# Substitutions in a minibinder against a MarR family regulator

A lone phenylalanine stands out from the alanines and methionines along one helix of the site studied here, beside a more polar patch of helices, loops and strands. The target is a MarR family transcriptional regulator from the Terrabacteria group.

Target sequence: MSRGERNRAEVVAALMDGLRQSSTASVMLSQAVASRLGINPADLEALELLHRTGPVTAGTLAEATGLTTGAITGMVDRLERAGFARRERDPVDRRRVYIRADGQAGEQAIAPLFASMARAMVALCAEYRDEELALLADFITRANALTIDETTKLRQEPRPPGDGDLPTPG

Starting 76-residue minibinder: SYFLEIQILMIIHPKLAVKKMPEPYKEEAKELFKKFKKGKISVEEFKKRLNEIFLFGSFASKFALENPEEYEEIFE

Folding the sequences together gives this model.
Amino acid sequence: MSRGERNRAEVVAALMDGLRQSSTASVMLSQAVASRLGINPADLEALELLHRTGPVTAGTLAEATGLTTGAITGMVDRLERAGFARRERDPVDRRRVYIRADGQAGEQAIAPLFASMARAMVALCAEYRDEELALLADFITRANALTIDETTKLRQEPRPPGDGDLPTPG
Amino acid sequence: SYFLEIQILMIIHPKLAVKKMPEPYKEEAKELFKKFKKGKISVEEFKKRLNEIFLFGSFASKFALENPEEYEEIFE
């Protein structure tokens, strides 16, 4: 194998390793944010959902999180007490209660961390030319799309034959 | 997580972050600014309401107040 072929293989391997490690870093950051806000990781996921989807009922939140109604009540109580969410009545059906995010307290609590990360990210991007950043964005976008496409193919493949699925004579 | 990336973008580039939001939120942000410009809500209420839409909504409201024409361009 030529030196150029070995070098290319090593760069590709580094790219694959970087994609894998990015997920680990994202989890570490989510856990740090939850700790800083004084809530648990599940509460943070619910808060993110509220910001992303807009107001939802407790039933929708339970369905999305897989938690019981009682667990949802406790979660919303924690978020409301911390100032990150509030309950609102539906103006049309006053028996319906929606849960809405309130970003003001959350912003104040984590702004120093995210301001520091934003400055670091700007500084990192400044080390690259615009065309290099565009190339990185293109690769990441295409790699993610490829992964989704191949995952869809895997789900559409028949399961390998096994002994567990034989029909029972009726 | 998507949560992390969108918050960093809001700090770095509020215009682009608002532009990337789902259409229902962009419409709400647009209507809030229209009400503010007409004097129907205070600047404090505009900021508060924008923070209900965006976790780091103070960056969006600062951008809107300092660059009203660029902010309105987001919705066209």

All structures and outcomes below are model predictions, untested by experiment. Each mutant was built on and compared with the baseline, the best design up to that point. Substitutions always refer to the binder.

## Y25S

Y25S raised predicted affinity greatly and became the baseline. In helix 3, the tyrosine had lain against target R52, T53 and G54, hydrogen-bonding to the backbone, whereas serine made no lasting contact. The gain may have come from helix 1 resettling: binder Y2 reached target H51, and binder F3 reached target I110 and F114, although other contacts were lost.

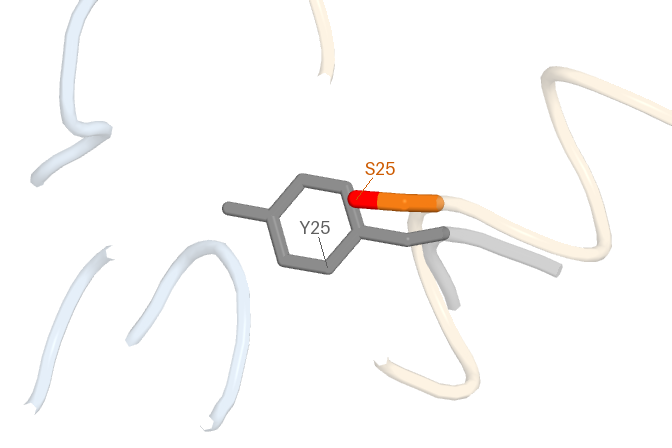
Y25S, with the old binder overlaid on the new pose, the old side chain gray and the new orange; target residues, blue in other close-ups, are too distant to appear. In every panel, a dashed line is a polar contact in that particular model; the text counts only contacts that most of the models share.

## N51Q + I53K + F56P + S58T

With N51Q + I53K + F56P + S58T, computed binding went down sharply, and no reliable pose emerged. Binder N51, F56 and S58 had engaged target Q104, A111 and E107, respectively. Proline may have distorted the loop, but the four effects could not be separated.

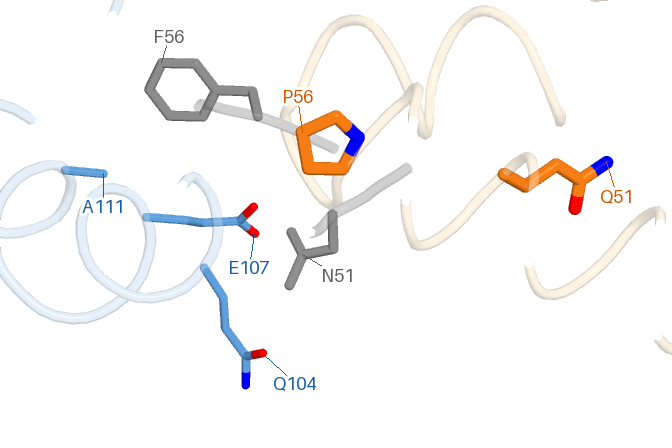
F56P and N51Q overlaid on the earlier pose, with target Q104, E107 and A111.

## N51F

N51F was computed to be strongly unfavorable. The helix 4 asparagine had rested on target Q104, sharing a backbone hydrogen bond. Phenylalanine lay against target E107 and A111 instead, and the pose shifted, apparently displacing binder F56 from that alanine.

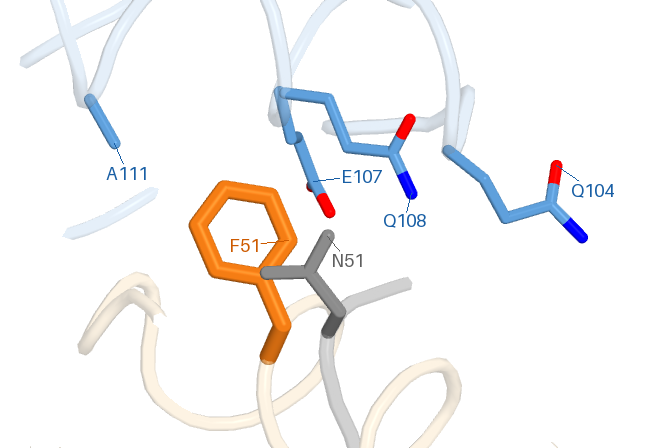
N51F, with the old binder overlaid on the new pose, near target Q104, E107 and A111.

## L55K

L55K lowered predicted affinity steeply. The loop leucine had packed against target H51 and G106. Lysine kept the histidine contact but brought its charge near target R100, and repulsion probably contributed to the loss.

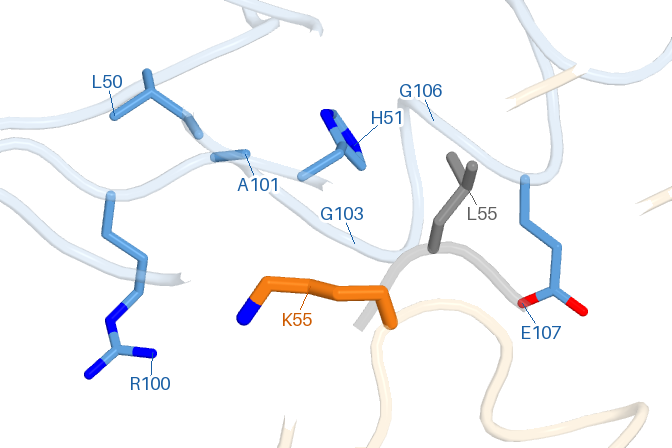
L55K with target H51, R100, G103 and G106.

## Q7F + I8E + I11Q + L55Q

Computed binding dropped far below the baseline with Q7F + I8E + I11Q + L55Q, which could not be confidently placed. The isoleucines had covered a largely nonpolar stretch including target A118 and V122, and binder Q7 had hydrogen-bonded to the backbone of target A111. Disturbing all of these along with the loop leucine was plausibly too much.

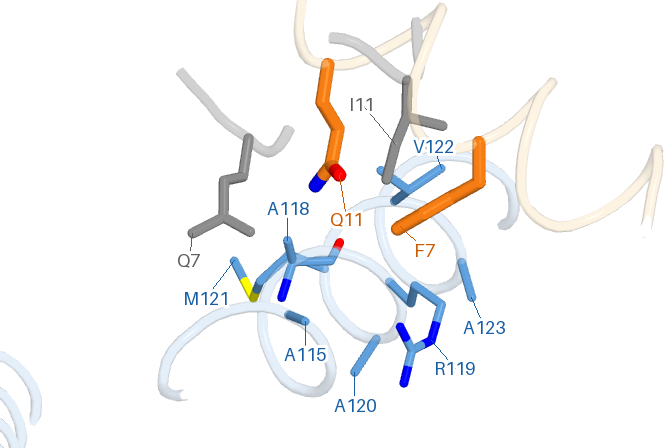
Q7F and I11Q overlaid on the earlier pose, with target A118, R119 and V122.

## N51L + L55R

N51L + L55R caused a large fall in predicted affinity and left the pose uncertain. Arginine may have been repelled by target R100, as suggested for lysine, although replacing the asparagine beside target Q104 could also have mattered.

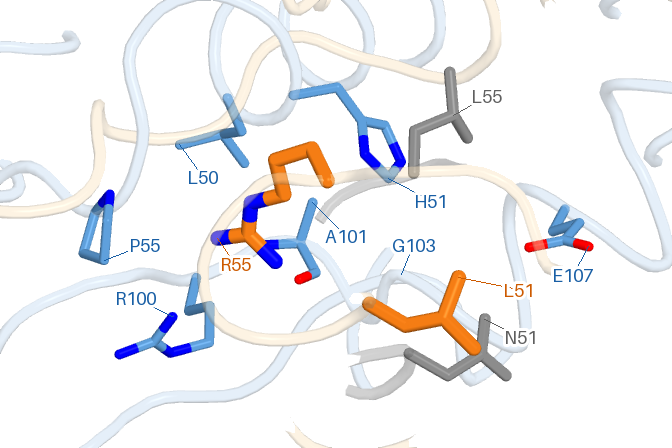
L55R and N51L overlaid on the earlier pose, with target H51, R100 and E107.

## I8V + L50Q + I53L + L55V

I8V + L50Q + I53L + L55V left computed binding essentially unchanged and was not retained. The shorter valines kept target A118 and H51, respectively, while positions 50 and 53 made no persistent contact. Smaller nonpolar residues thus seemed tolerable, as did losing the backbone hydrogen bond to target Q104.

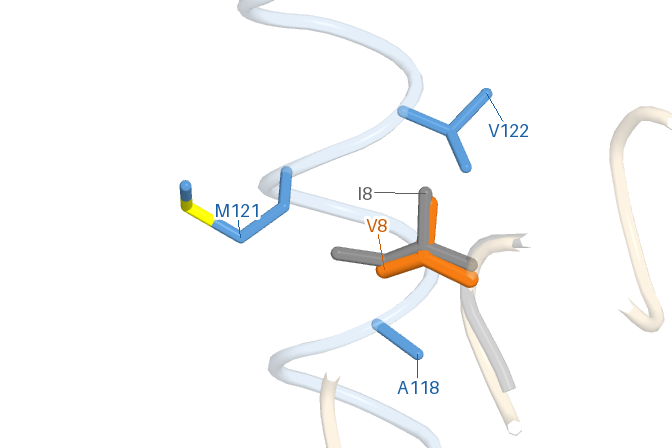
I8V with target A118, M121 and V122.

## I8V + H13A

For I8V + H13A, predicted affinity fell heavily, with no dependable pose. The contacts did not explain this: the valine had just been tolerated, and binder H13 had no stable target partner.

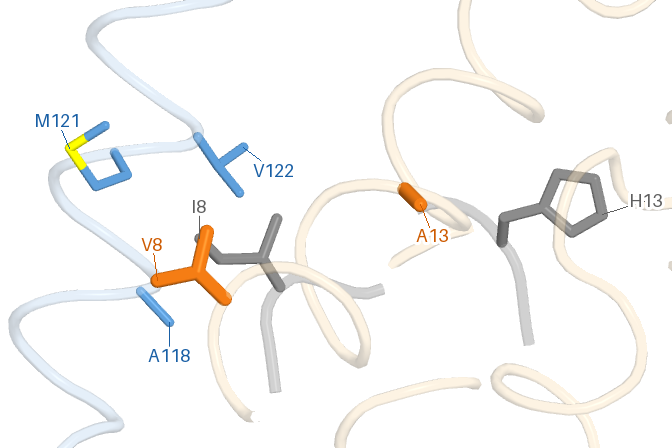
I8V and H13A, with target A118, M121 and V122.

## Y2D + Q7E

Y2D + Q7E was computed to be highly unfavorable and yielded no convincing pose. Binder Y2 had packed against target E48, H51 and R52, and binder Q7 against target A111 and F114. Likely costs included losing the ring and placing acids beside a glutamate and a nonpolar surface.

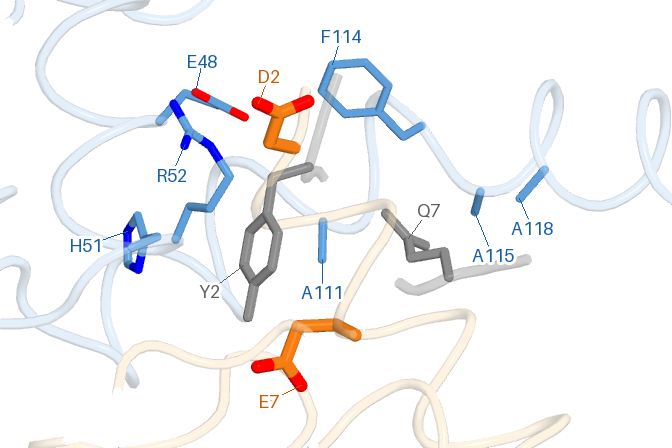
Q7E and Y2D overlaid on the earlier pose, with target E48, H51, R52, A111 and F114.

## I8V + S25Y + E52K + F59L

Predicted affinity rose with I8V + S25Y + E52K + F59L, and all four substitutions entered the baseline. Lysine formed a salt bridge with target D102, despite lying near the positive target R86. The restored tyrosine now met target G54 and P55, so its earlier removal had not reflected a general need for a small residue. Valine kept target A118, and leucine only grazed target E107. No substitution could be credited alone.

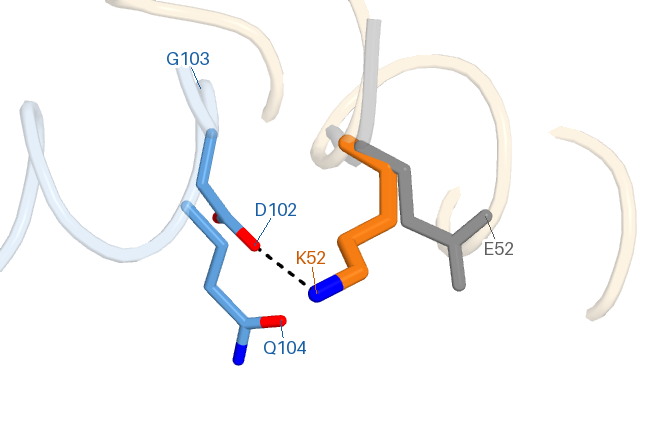
E52K with target D102, G103 and Q104.

## Q7F + I11E + P22A + S58E

Q7F + I11E + P22A + S58E brought computed binding down. Phenylalanine gave up the hydrogen bond to target A111, glutamate 11 retained only target V122, and alanine lost the proline's packing on target R52 to G54. Glutamate 58 replaced a side-chain hydrogen bond to target E107 with a potentially repulsive pairing.

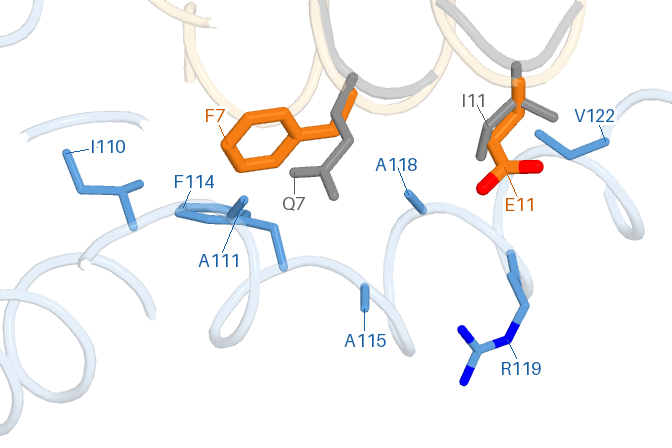
Q7F and I11E with target A111, F114, A118 and V122.

## S1I + F3Y

S1I + F3Y was computed to be unfavorable. Isoleucine added contact with target L29, while tyrosine kept most of the phenylalanine's partners but lost target L47. A hydroxyl may have suited this largely hydrophobic pocket poorly, though it was not tested alone.

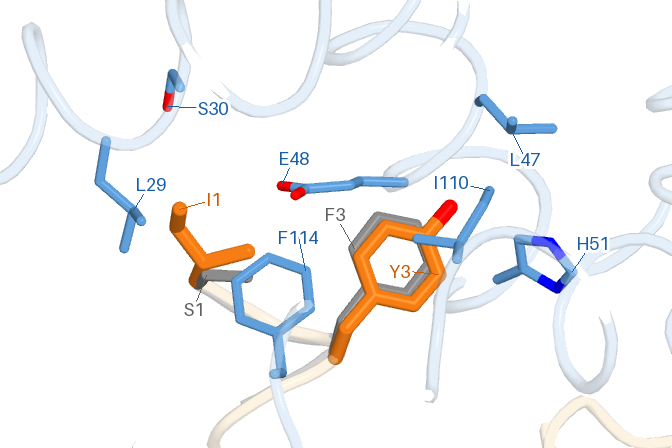
F3Y and S1I with target L29, L47, I110 and F114.

## V8I

V8I made no appreciable difference to predicted affinity, so valine stayed. Isoleucine reached target M121 as well as A118, but the extra packing apparently added little.

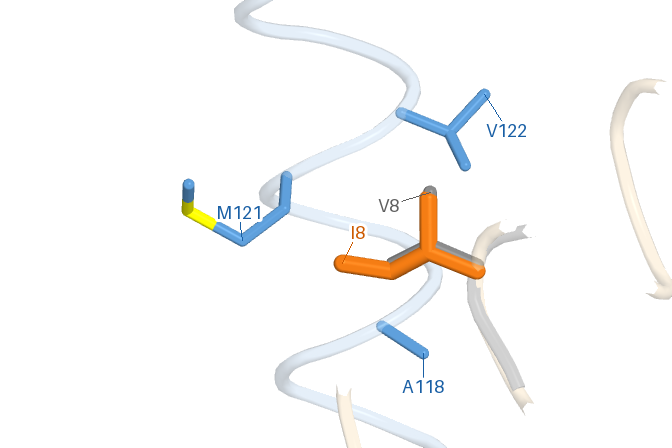
V8I with target A118, M121 and V122.

## I11E + P22A + N51R + K52R

Computed binding held level with I11E + P22A + N51R + K52R, and the baseline stood. Arginine 51 preserved the backbone hydrogen bond to target Q104, and arginine 52 the salt bridge to target D102. I11E and P22A again shed contacts, which suggested that Q7F or S58E had caused the earlier decline, unless the arginines compensated here.

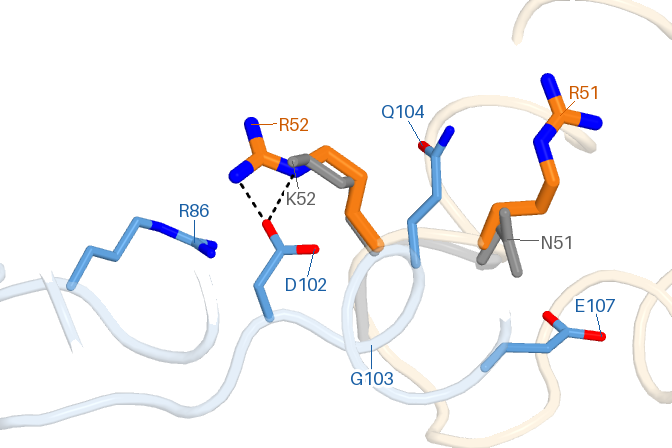
K52R and N51R with target R86, D102 and Q104.

## I11L + I53G + F54H + S58K

Predicted affinity fell with I11L + I53G + F54H + S58K. Leucine kept the isoleucine's partners, and histidine gained a hydrogen bond to the backbone of target H51. However, lysine lost the serine's hydrogen bonds to target E107, despite its complementary charge. That loss, or glycine loosening helix 4, may have been responsible.

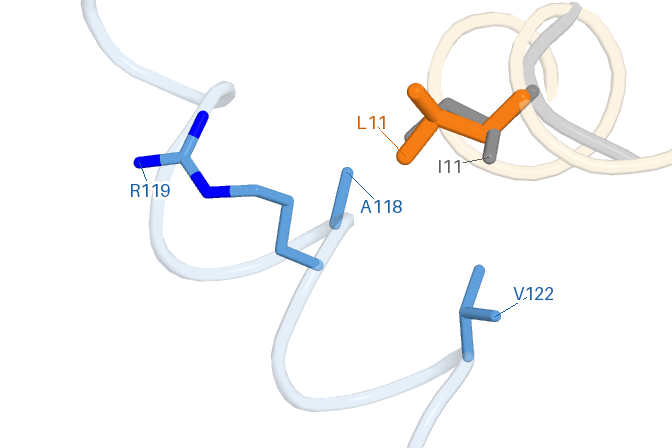
I11L with target A118, R119 and V122.

## H13D + F54I

H13D + F54I was computed to be favorable and became the baseline. Neither loop position engaged the target much: residue 13 stayed clear, and residue 54 still only brushed target G103. The benefit was perhaps indirect, since binder Y25 gained contact with target H51 and binder F56 with target E107.

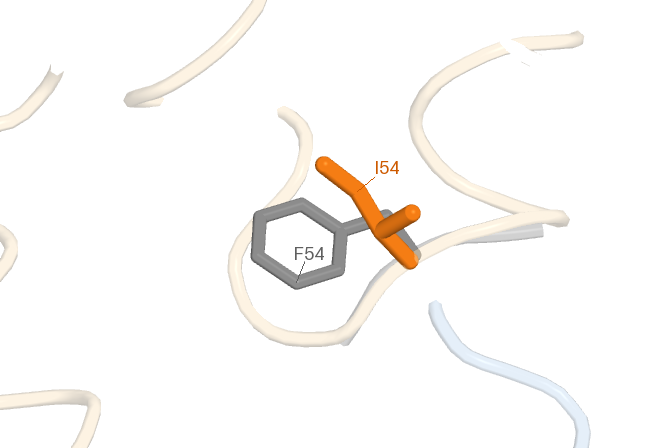
F54I, with no target residue near enough to be drawn.

## L59F

L59F left predicted affinity about where it was and was not kept. Neither side chain made sustained target contact from this helix 5 position, consistent with a minor role.

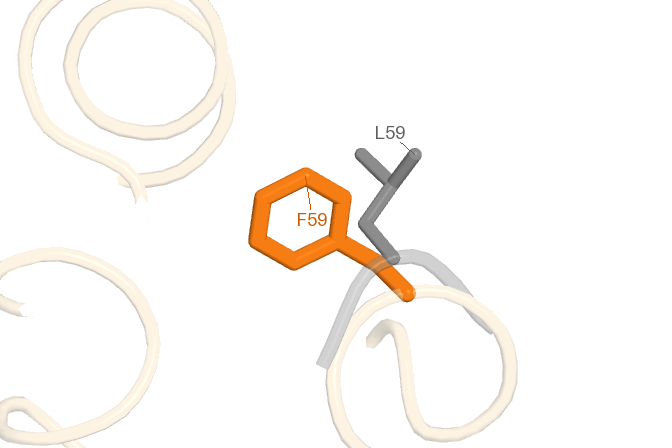
L59F, with no target residue within drawing range.

## K52R + I54V

With K52R + I54V, computed binding scarcely moved, and the baseline was retained. Arginine maintained the salt bridge to target D102, while valine, like isoleucine, only skimmed target G103.

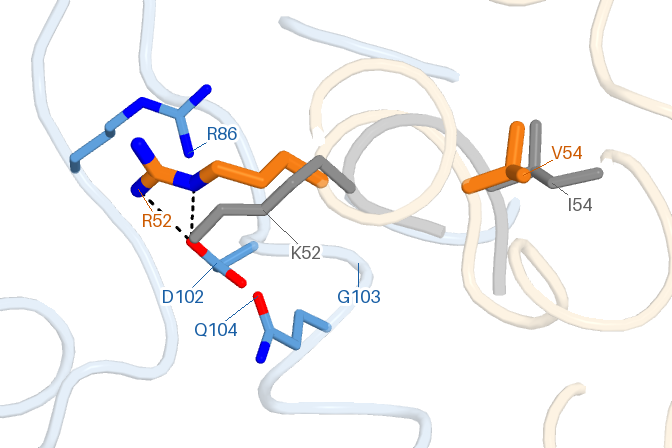
K52R and I54V with target R86, D102 and G103.

## The resulting design and its site

The best design overall was the H13D + F54I mutant, which differed from the start by I8V + H13D + E52K + F54I + F59L. Its predicted affinity was far higher than the starting design's, and its interface was modelled with confidence.

Final sequence: SYFLEIQVLMIIDPKLAVKKMPEPYKEEAKELFKKFKKGKISVEEFKKRLNKIILFGSLASKFALENPEEYEEIFE

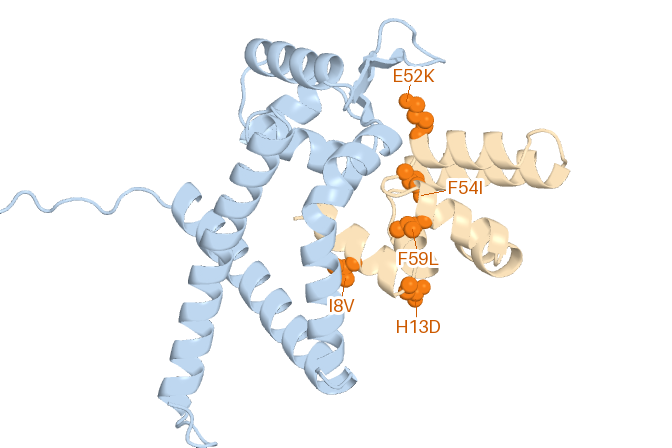
The final complex, with the target pale blue, the binder pale orange and side chains differing from the start as orange spheres.

The predictions favored a mostly nonpolar first helix. Binder Y2 covered target E48, H51 and R52, and binder F3 occupied the pocket formed by target L44, L47, I110 and F114. Binder L4, valine or isoleucine at 8, I11 and I12 followed the target helix from F114 to V122, while a neutral Q7 hydrogen-bonded to the backbone of target A111.

At the polar patch, they favored asparagine, or possibly arginine, at binder position 51 beside target Q104, and lysine or arginine at 52 facing target D102. An aliphatic residue suited position 55 against target H51, with binder F56 on target A111 and a small S58 hydrogen-bonding to target E107. Binder Y25 lay across target G54 and P55, near a salt bridge between binder E28 and target R100.

The clearest substitutions to avoid, by prediction, were phenylalanine at binder position 51 and lysine at 55. Combined mutants also cautioned against acids at 2 and 7, tyrosine at 3, alanine at 13, proline at 56 and charged residues at 58.